The target was a peptidase inhibitor family I36 protein from Actinomycetes, possibly a single domain of it. The site was a surface of β-strands and adjoining loops, bearing aromatic, small polar and charged side chains.

Target sequence: MWRRAATAAATLALLATGVTLSPVASAAEACPARQLCLYSSTGFRSMKFQTAKKNTCWSLARYGLVNKVYSYRNNLSVYARFYDKNGRNVWNIRNGGSSGDSSSFSGEAEVCTRHR

Starting design, a 71-residue minibinder: QGRTLEELFRRMEERSLVNIRENFERALRQGKGRAFVEHARASLPEDVPAALQERFLRLLEERVRRAEAAA

Here is the predicted structure of the unmutated complex.
Amino acid sequence: MWRRAATAAATLALLATGVTLSPVASAAEACPARQLCLYSSTGFRSMKFQTAKKNTCWSLARYGLVNKVYSYRNNLSVYARFYDKNGRNVWNIRNGGSSGDSSSFSGEAEVCTRHR
Amino acid sequence: QGRTLEELFRRMEERSLVNIRENFERALRQGKGRAFVEHARASLPEDVPAALQERFLRLLEERVRRAEAAA
Repeated sequence: MWRRAATAAATLALLATGVTLSPVASAAEACPARQLCLYSSTGFRSMKFQTAKKNTCWSLARYGLVNKVYSYRNNLSVYARFYDKNGRNVWNIRNGGSSGDSSSFSGEAEVCTRHR
Repeated sequence: QGRTLEELFRRMEERSLVNIRENFERALRQGKGRAFVEHARASLPEDVPAALQERFLRLLEERVRRAEAAA
């Protein structure tokens, strides 16, 4: 008397047919510990710059971020300080600071990771 | 000495927060006053005295409340 062995094929068919088309949605991009992350979109999307370096400055033009830092996370232990094209400080991020919408502050052309 | 919101905007602009008044007024027109205050709380320069920062943020919040009540 033989046993019926039909169960394994049905399980495989369910796995093969269970995939549906899902839209790809942009999601917030994580910022690693002890890094500064700058995003060109609100909601922590479109990360264009990240660094773990302190006491260093970068031109934002290299990253397409001139007047376009629209969200940020600063996981560094120092401030991120933004300067305009003339070297004037225009706004800052405290260590540990984050914002999902920084589009209301502008003028940034350079960022420096330093306490002063 | 009284510290009006207008005087505090001027003092913040002297400390290199260029266009902060214009940026705030635009944020109010766009219904983004709450987001502006949240961002300012995280972003004001460290060399601004703490008492001045707290008064500025409080006056911004009051202005946002008035704008919301008028909507």

All structures and binding effects described here were computed, and none was measured. Each mutant was made from, and compared with, the best design so far, called the reference. The starting design, which had no reliable bound pose, was the first reference. Residues cited with numbers of 72 or above are the target's, and all others are the binder's.

The substitution I20→E, in helix 2, was expected to enhance affinity. A defined complex emerged, with E20 resting against target W91. Glutamate can lay its methylene groups on a ring while keeping its charge in water, although this contact alone hardly explained the new pose. The mutant became the reference.

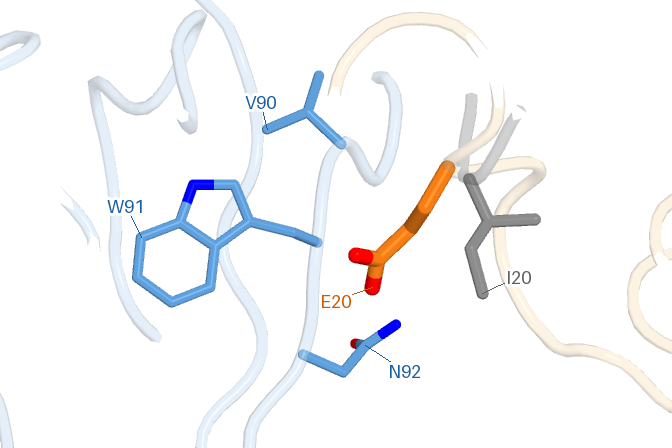
I20→E near target V90, W91 and N92, with the old binder overlaid on the new pose; the old side chain is gray, the new one orange and target residues blue. Dashes in these pictures mark polar contacts in a single prediction; some don't hold up in repeat predictions, and the text doesn't count them.

Combining E20→T with K32→R and S43→A in helix 3 was predicted to diminish binding sharply. In the reference, E20 lay on target W91, K32 formed a salt bridge with D101 and a hydrogen bond to S103, and S43 only skimmed the surface. Although arginine kept the positive charge, the mutant had no dependable pose, and the responsible substitution could not be identified.

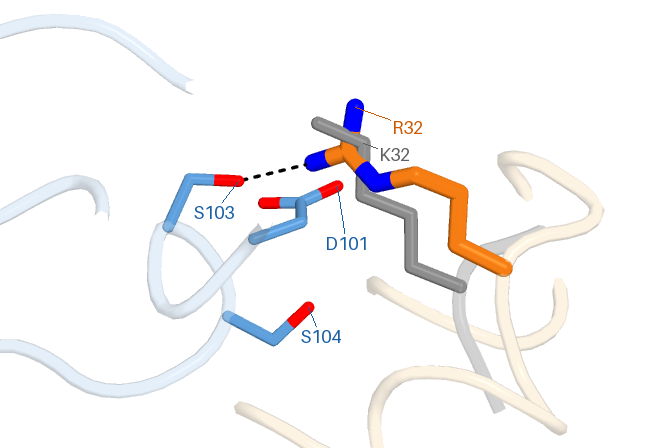
K32→R with target D101, S103 and S104.

With N23→W alone, in helix 2, predicted binding was greatly reduced. N23 had packed against target F105, and the tryptophan mutant could not be placed with confidence. This arrangement of the helices may have left too little room for an indole ring.

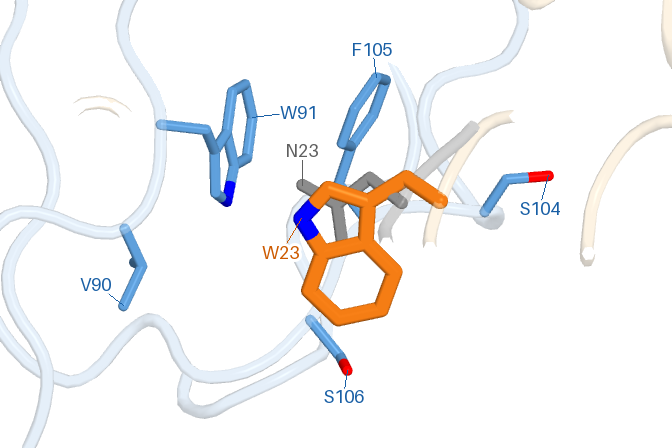
N23→W with target W91, S104, F105 and S106.

A mutant carrying V18→G, N23→Q and A42→D ranked worse. Loop residue V18 had lain against target N89 and V90, and N23 against F105, while A42 in helix 3 had touched G97 and made a backbone-to-backbone hydrogen bond with R94. The pose became uncertain, leaving the individual effects unresolved.

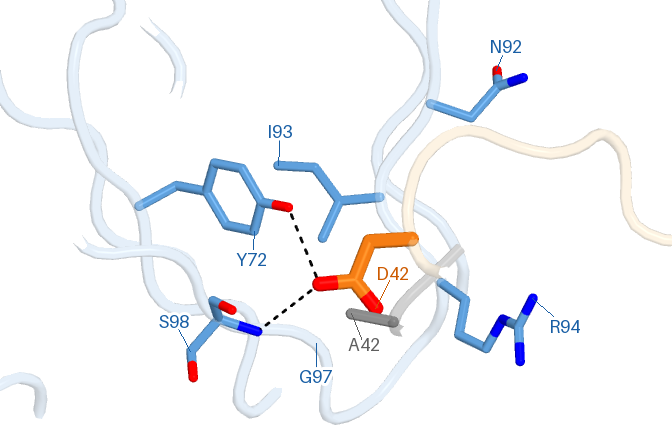
A42→D with target Y72, I93, R94, G97 and S98.

P45→R, in the loop after helix 3, was expected to reduce affinity. P45 had only grazed target Y79, so its contacts did little to explain why the pose was no longer well defined. Proline may instead have helped by restraining the loop.

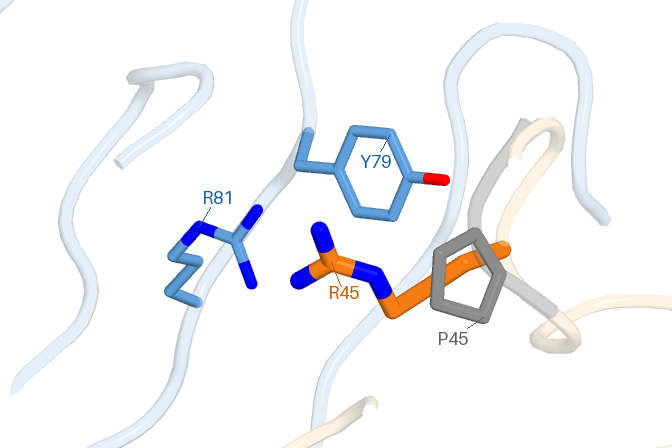
P45→R with target Y79 and R81.

Predicted binding was reduced when E20→Q was paired with L44→V. E20 had rested on target W91, and the backbone of loop residue L44 had hydrogen-bonded to Y79 and R94. No reliable pose remained. Removal of the charge, or a β-branched side chain altering the loop, could have contributed.

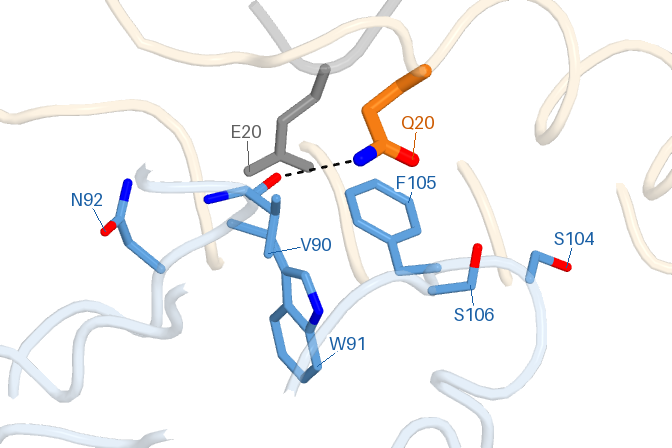
E20→Q with target V90, W91, N92 and F105.

The pair E38→Y and L44→D ranked far worse. E38, in helix 3, had made only marginal contact with target S98, S99 and G100, whereas L44 had supplied backbone hydrogen bonds. The mutant settled into no clear pose. Since those bonds needed no particular side chain, any harm from aspartate was probably indirect.

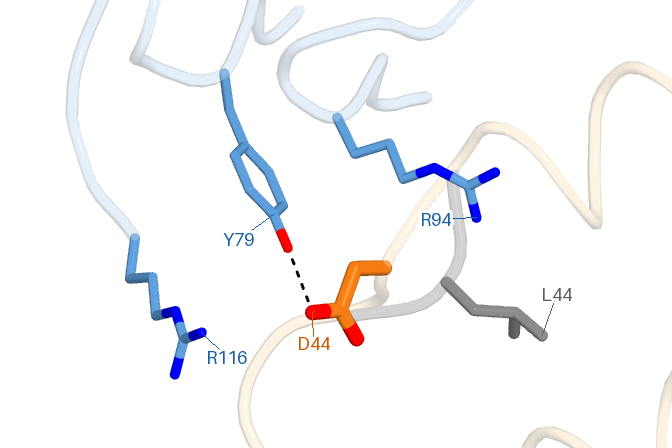
L44→D with target Y79, R94 and R116.

Together, V18→E, N23→D and S43→A were expected to reduce affinity substantially. Acidic groups replaced the side chains that had packed on target N89, V90 and F105, and the lightly engaged S43 lost its hydroxyl. The complex was no longer confidently modelled. Burying charge beside nonpolar groups is costly, but that explanation was not tested separately.

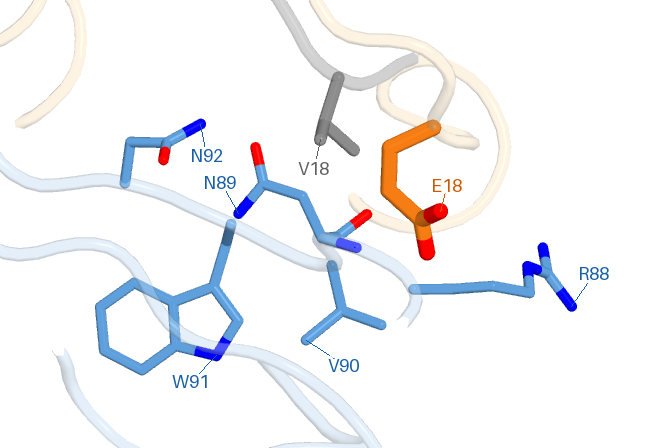
V18→E near target R88, N89, V90 and W91, with the mutant overlaid on the reference pose.

V18→S, H39→V and A42→D were jointly predicted to boost binding strongly. The pose shifted. In helix 3, H39 had hydrogen-bonded to target Y72 and packed on W91 and F105; the compact, nonpolar V39 nestled against all of these and S102. D42 kept the backbone bond to R94, added a salt bridge with it, hydrogen-bonded to Y72 and the S98 backbone, and packed against I93 and G97. S18 made only light contact.

Elsewhere, E38 gained a hydrogen bond to target S99 and the S43 backbone one to N92, while R41 approached the like-charged R94. In helix 2, E20 left W91, N23 left F105, and R26 lost its bond to the S104 backbone. Valine and aspartate appeared complementary, with one filling an aromatic recess and the other pairing with nearby donors, but neither was tested alone, and A42→D had already appeared in a poorer mutant. All three substitutions entered the reference.

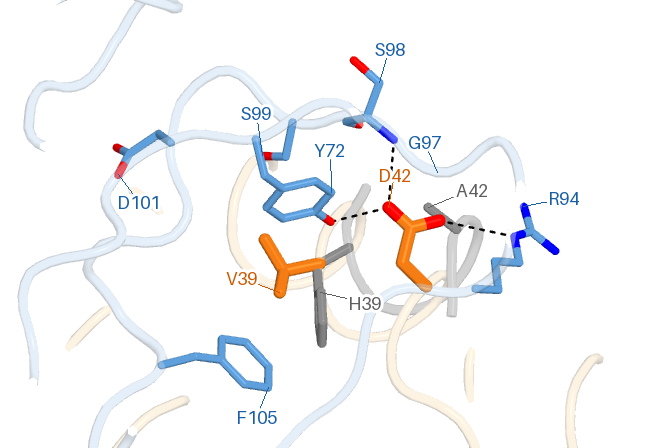
A42→D and H39→V with target Y72, R94, G97, S98 and F105.

With E38→Q, predicted binding was essentially unchanged. The hydrogen bond and packing with target S99 gave way to glancing contacts with Y72, S98 and S99, suggesting that this interaction contributed little. The reference retained E38.

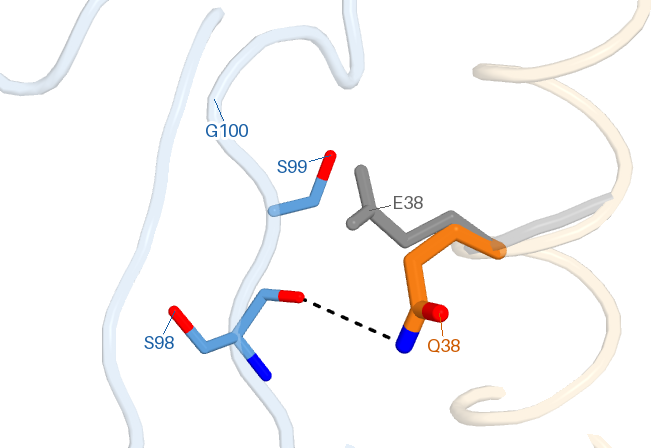
E38→Q with target S98, S99 and G100.

S16→G with N23→W was expected to enhance affinity. Loop position 16 only brushed target N89 and V90, both before and after. N23 had scarcely reached S104, whereas W23 packed on F105 and S106. Tryptophan had fared badly in the earlier pose, so the shift may have made room for its ring, although glycine's flexibility could also have helped. This mutant became the reference.

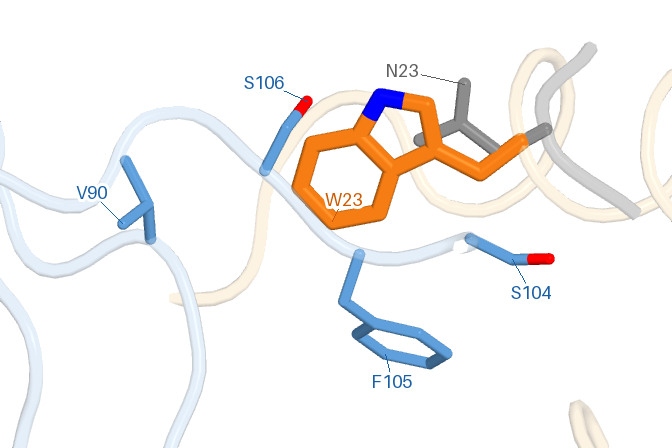
N23→W with target V90, S104, F105 and S106.

The combination of S18→E, W23→R and V39→Q ranked far worse. E18 formed a salt bridge with target R88, and K32 one with D101. R23 stayed on F105 and hydrogen-bonded to the backbones of V90 and S106. Q39 bonded to the S102 backbone but lacked valine's packing on Y72 and W91, and the backbone of loop residue E46 lost its bond to Y79. The added polar interactions apparently did not make up for the lost nonpolar packing.

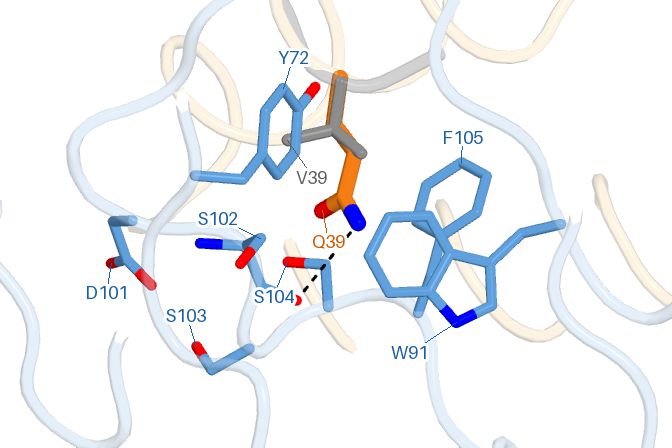
V39→Q with target Y72, W91, S102 and F105.

Predicted binding was greatly reduced by N19→T with S43→Q. Loop position 19, previously without a stable contact, now packed on target F105, as did Q43. However, the hydrogen bonds between S43 and N92 disappeared, along with E20's packing on F105 and the E46 backbone bond to Y79. The longer glutamine may have disturbed a close approach to the target strand, though its effect was not isolated.

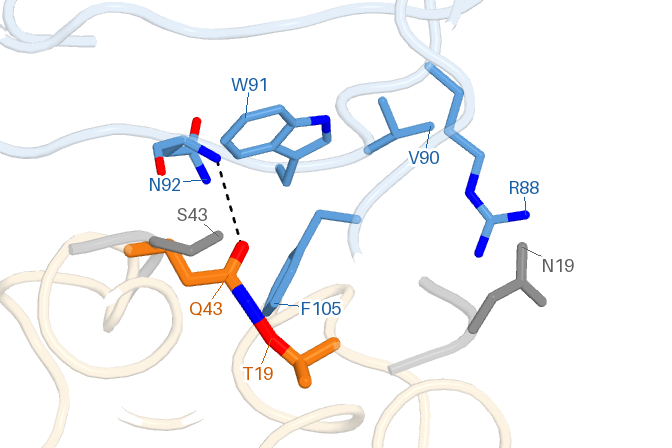
S43→Q and N19→T with target V90, W91, N92 and F105.

A27→L, in helix 2, was predicted to diminish binding markedly. Leucine packed on target S104, which alanine had barely reached. W23 moved from F105 and S106 onto S104, and L17 took up contact with F105 as E20 lost it. The extra bulk probably pushed helix 2 out of its favorable position.

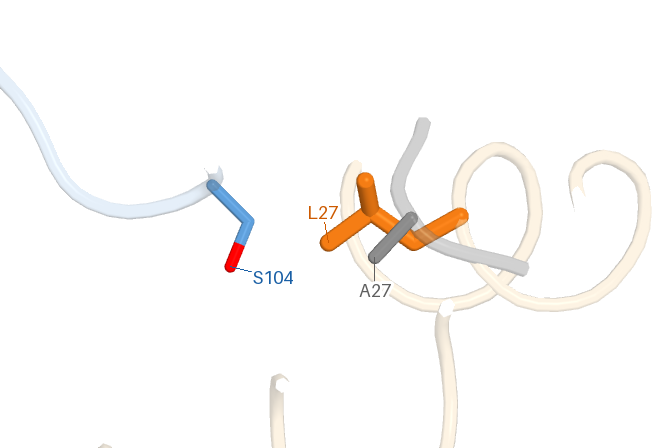
A27→L with target S104.

F36→L and A40→V, both in helix 3, were together expected to reduce affinity. L36 preserved contact with target F105 and V40 packed on it more closely than alanine had, while E38 no longer packed on S99. The contacts did not clearly explain the decline, though an aromatic ring may have suited F105 better.

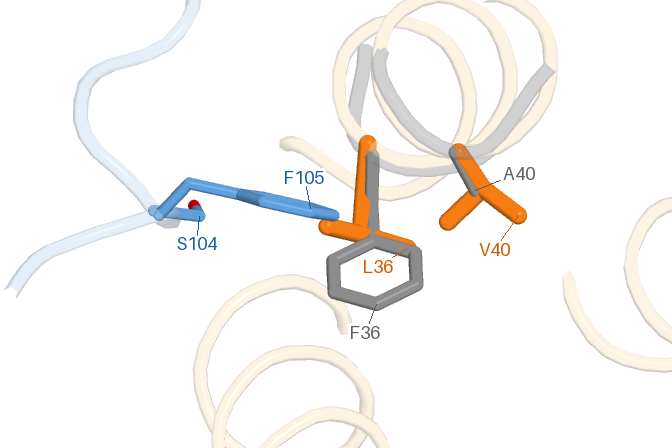
F36→L and A40→V with target S104 and F105.

The mutant with K32→N and V39→Y ranked far worse. K32 had hydrogen-bonded to target S103, and V39 had fitted among Y72, W91, S102 and F105. No credible pose was obtained. Tyrosine was plausibly too large for this recess, although the loss of lysine's reach and charge could also have mattered.

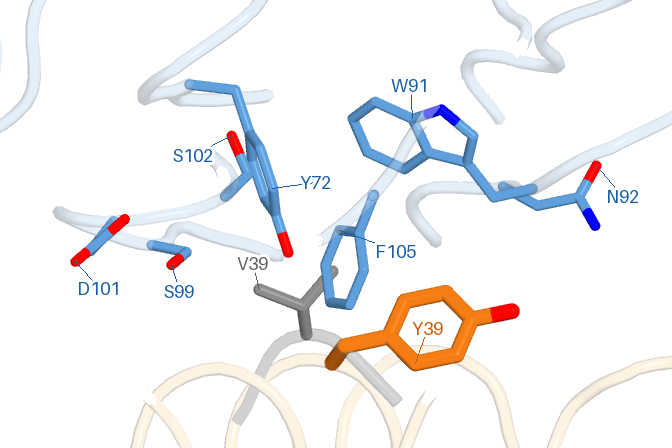
V39→Y with target Y72, W91, S102 and F105.

E38→D with L44→F left predicted binding about the same. The shorter D38 lost contact with target S99 and only grazed Y72. F44 kept the backbone hydrogen bond to Y79, consistent with a main-chain role, although E46 lost its own. Neither substitution was retained.

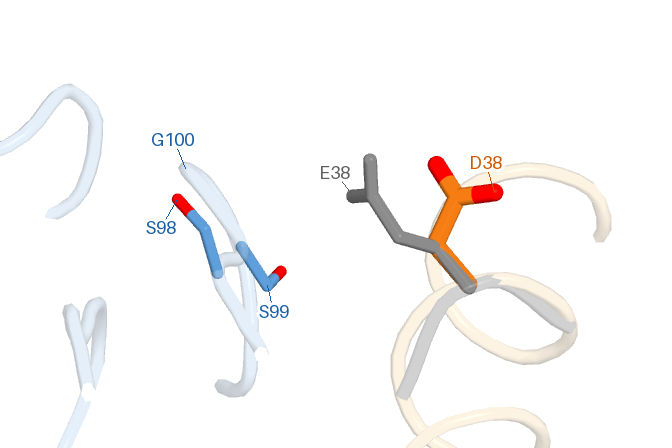
E38→D with target S98, S99 and G100.

The best design carried S16→G, V18→S, I20→E, N23→W, H39→V and A42→D. It ranked far better than the start and had a confidently predicted interface.

Final design: QGRTLEELFRRMEERGLSNEREWFERALRQGKGRAFVEVARDSLPEDVPAALQERFLRLLEERVRRAEAAA

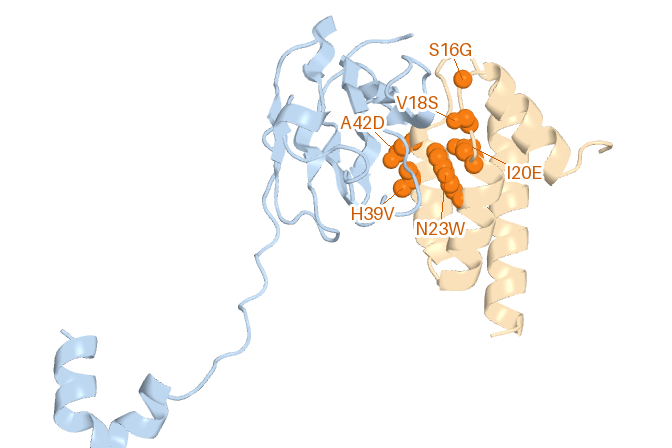
The final complex, with the target pale blue, the binder pale orange and side chains that differ from the start as orange spheres.

Overall, the predictions favored a binder centered on helix 3, with a compact hydrophobic residue at 39 among target Y72, W91 and F105, and aspartate at 42 engaging R94, Y72 and the S98 backbone. Target F105 was best surrounded by F36, E20 and, in the shifted pose, W23. Serine at 43 suited target N92, and lysine at 32 reached S103. The following loop held Y79 through the backbones of 44 and 46, with E46 also bonding to H115. Position 38 tolerated glutamine or aspartate, and 44 accepted phenylalanine alongside the latter.

The predictions disfavored added bulk at 27 and, in the earlier pose, arginine in place of P45. Mutants with glutamine or tyrosine at 39, or glutamine at 43, also fared poorly, though each carried other substitutions. Additional salt bridges or hydrogen bonds were not favored when they came at the expense of packing on the target's aromatic residues.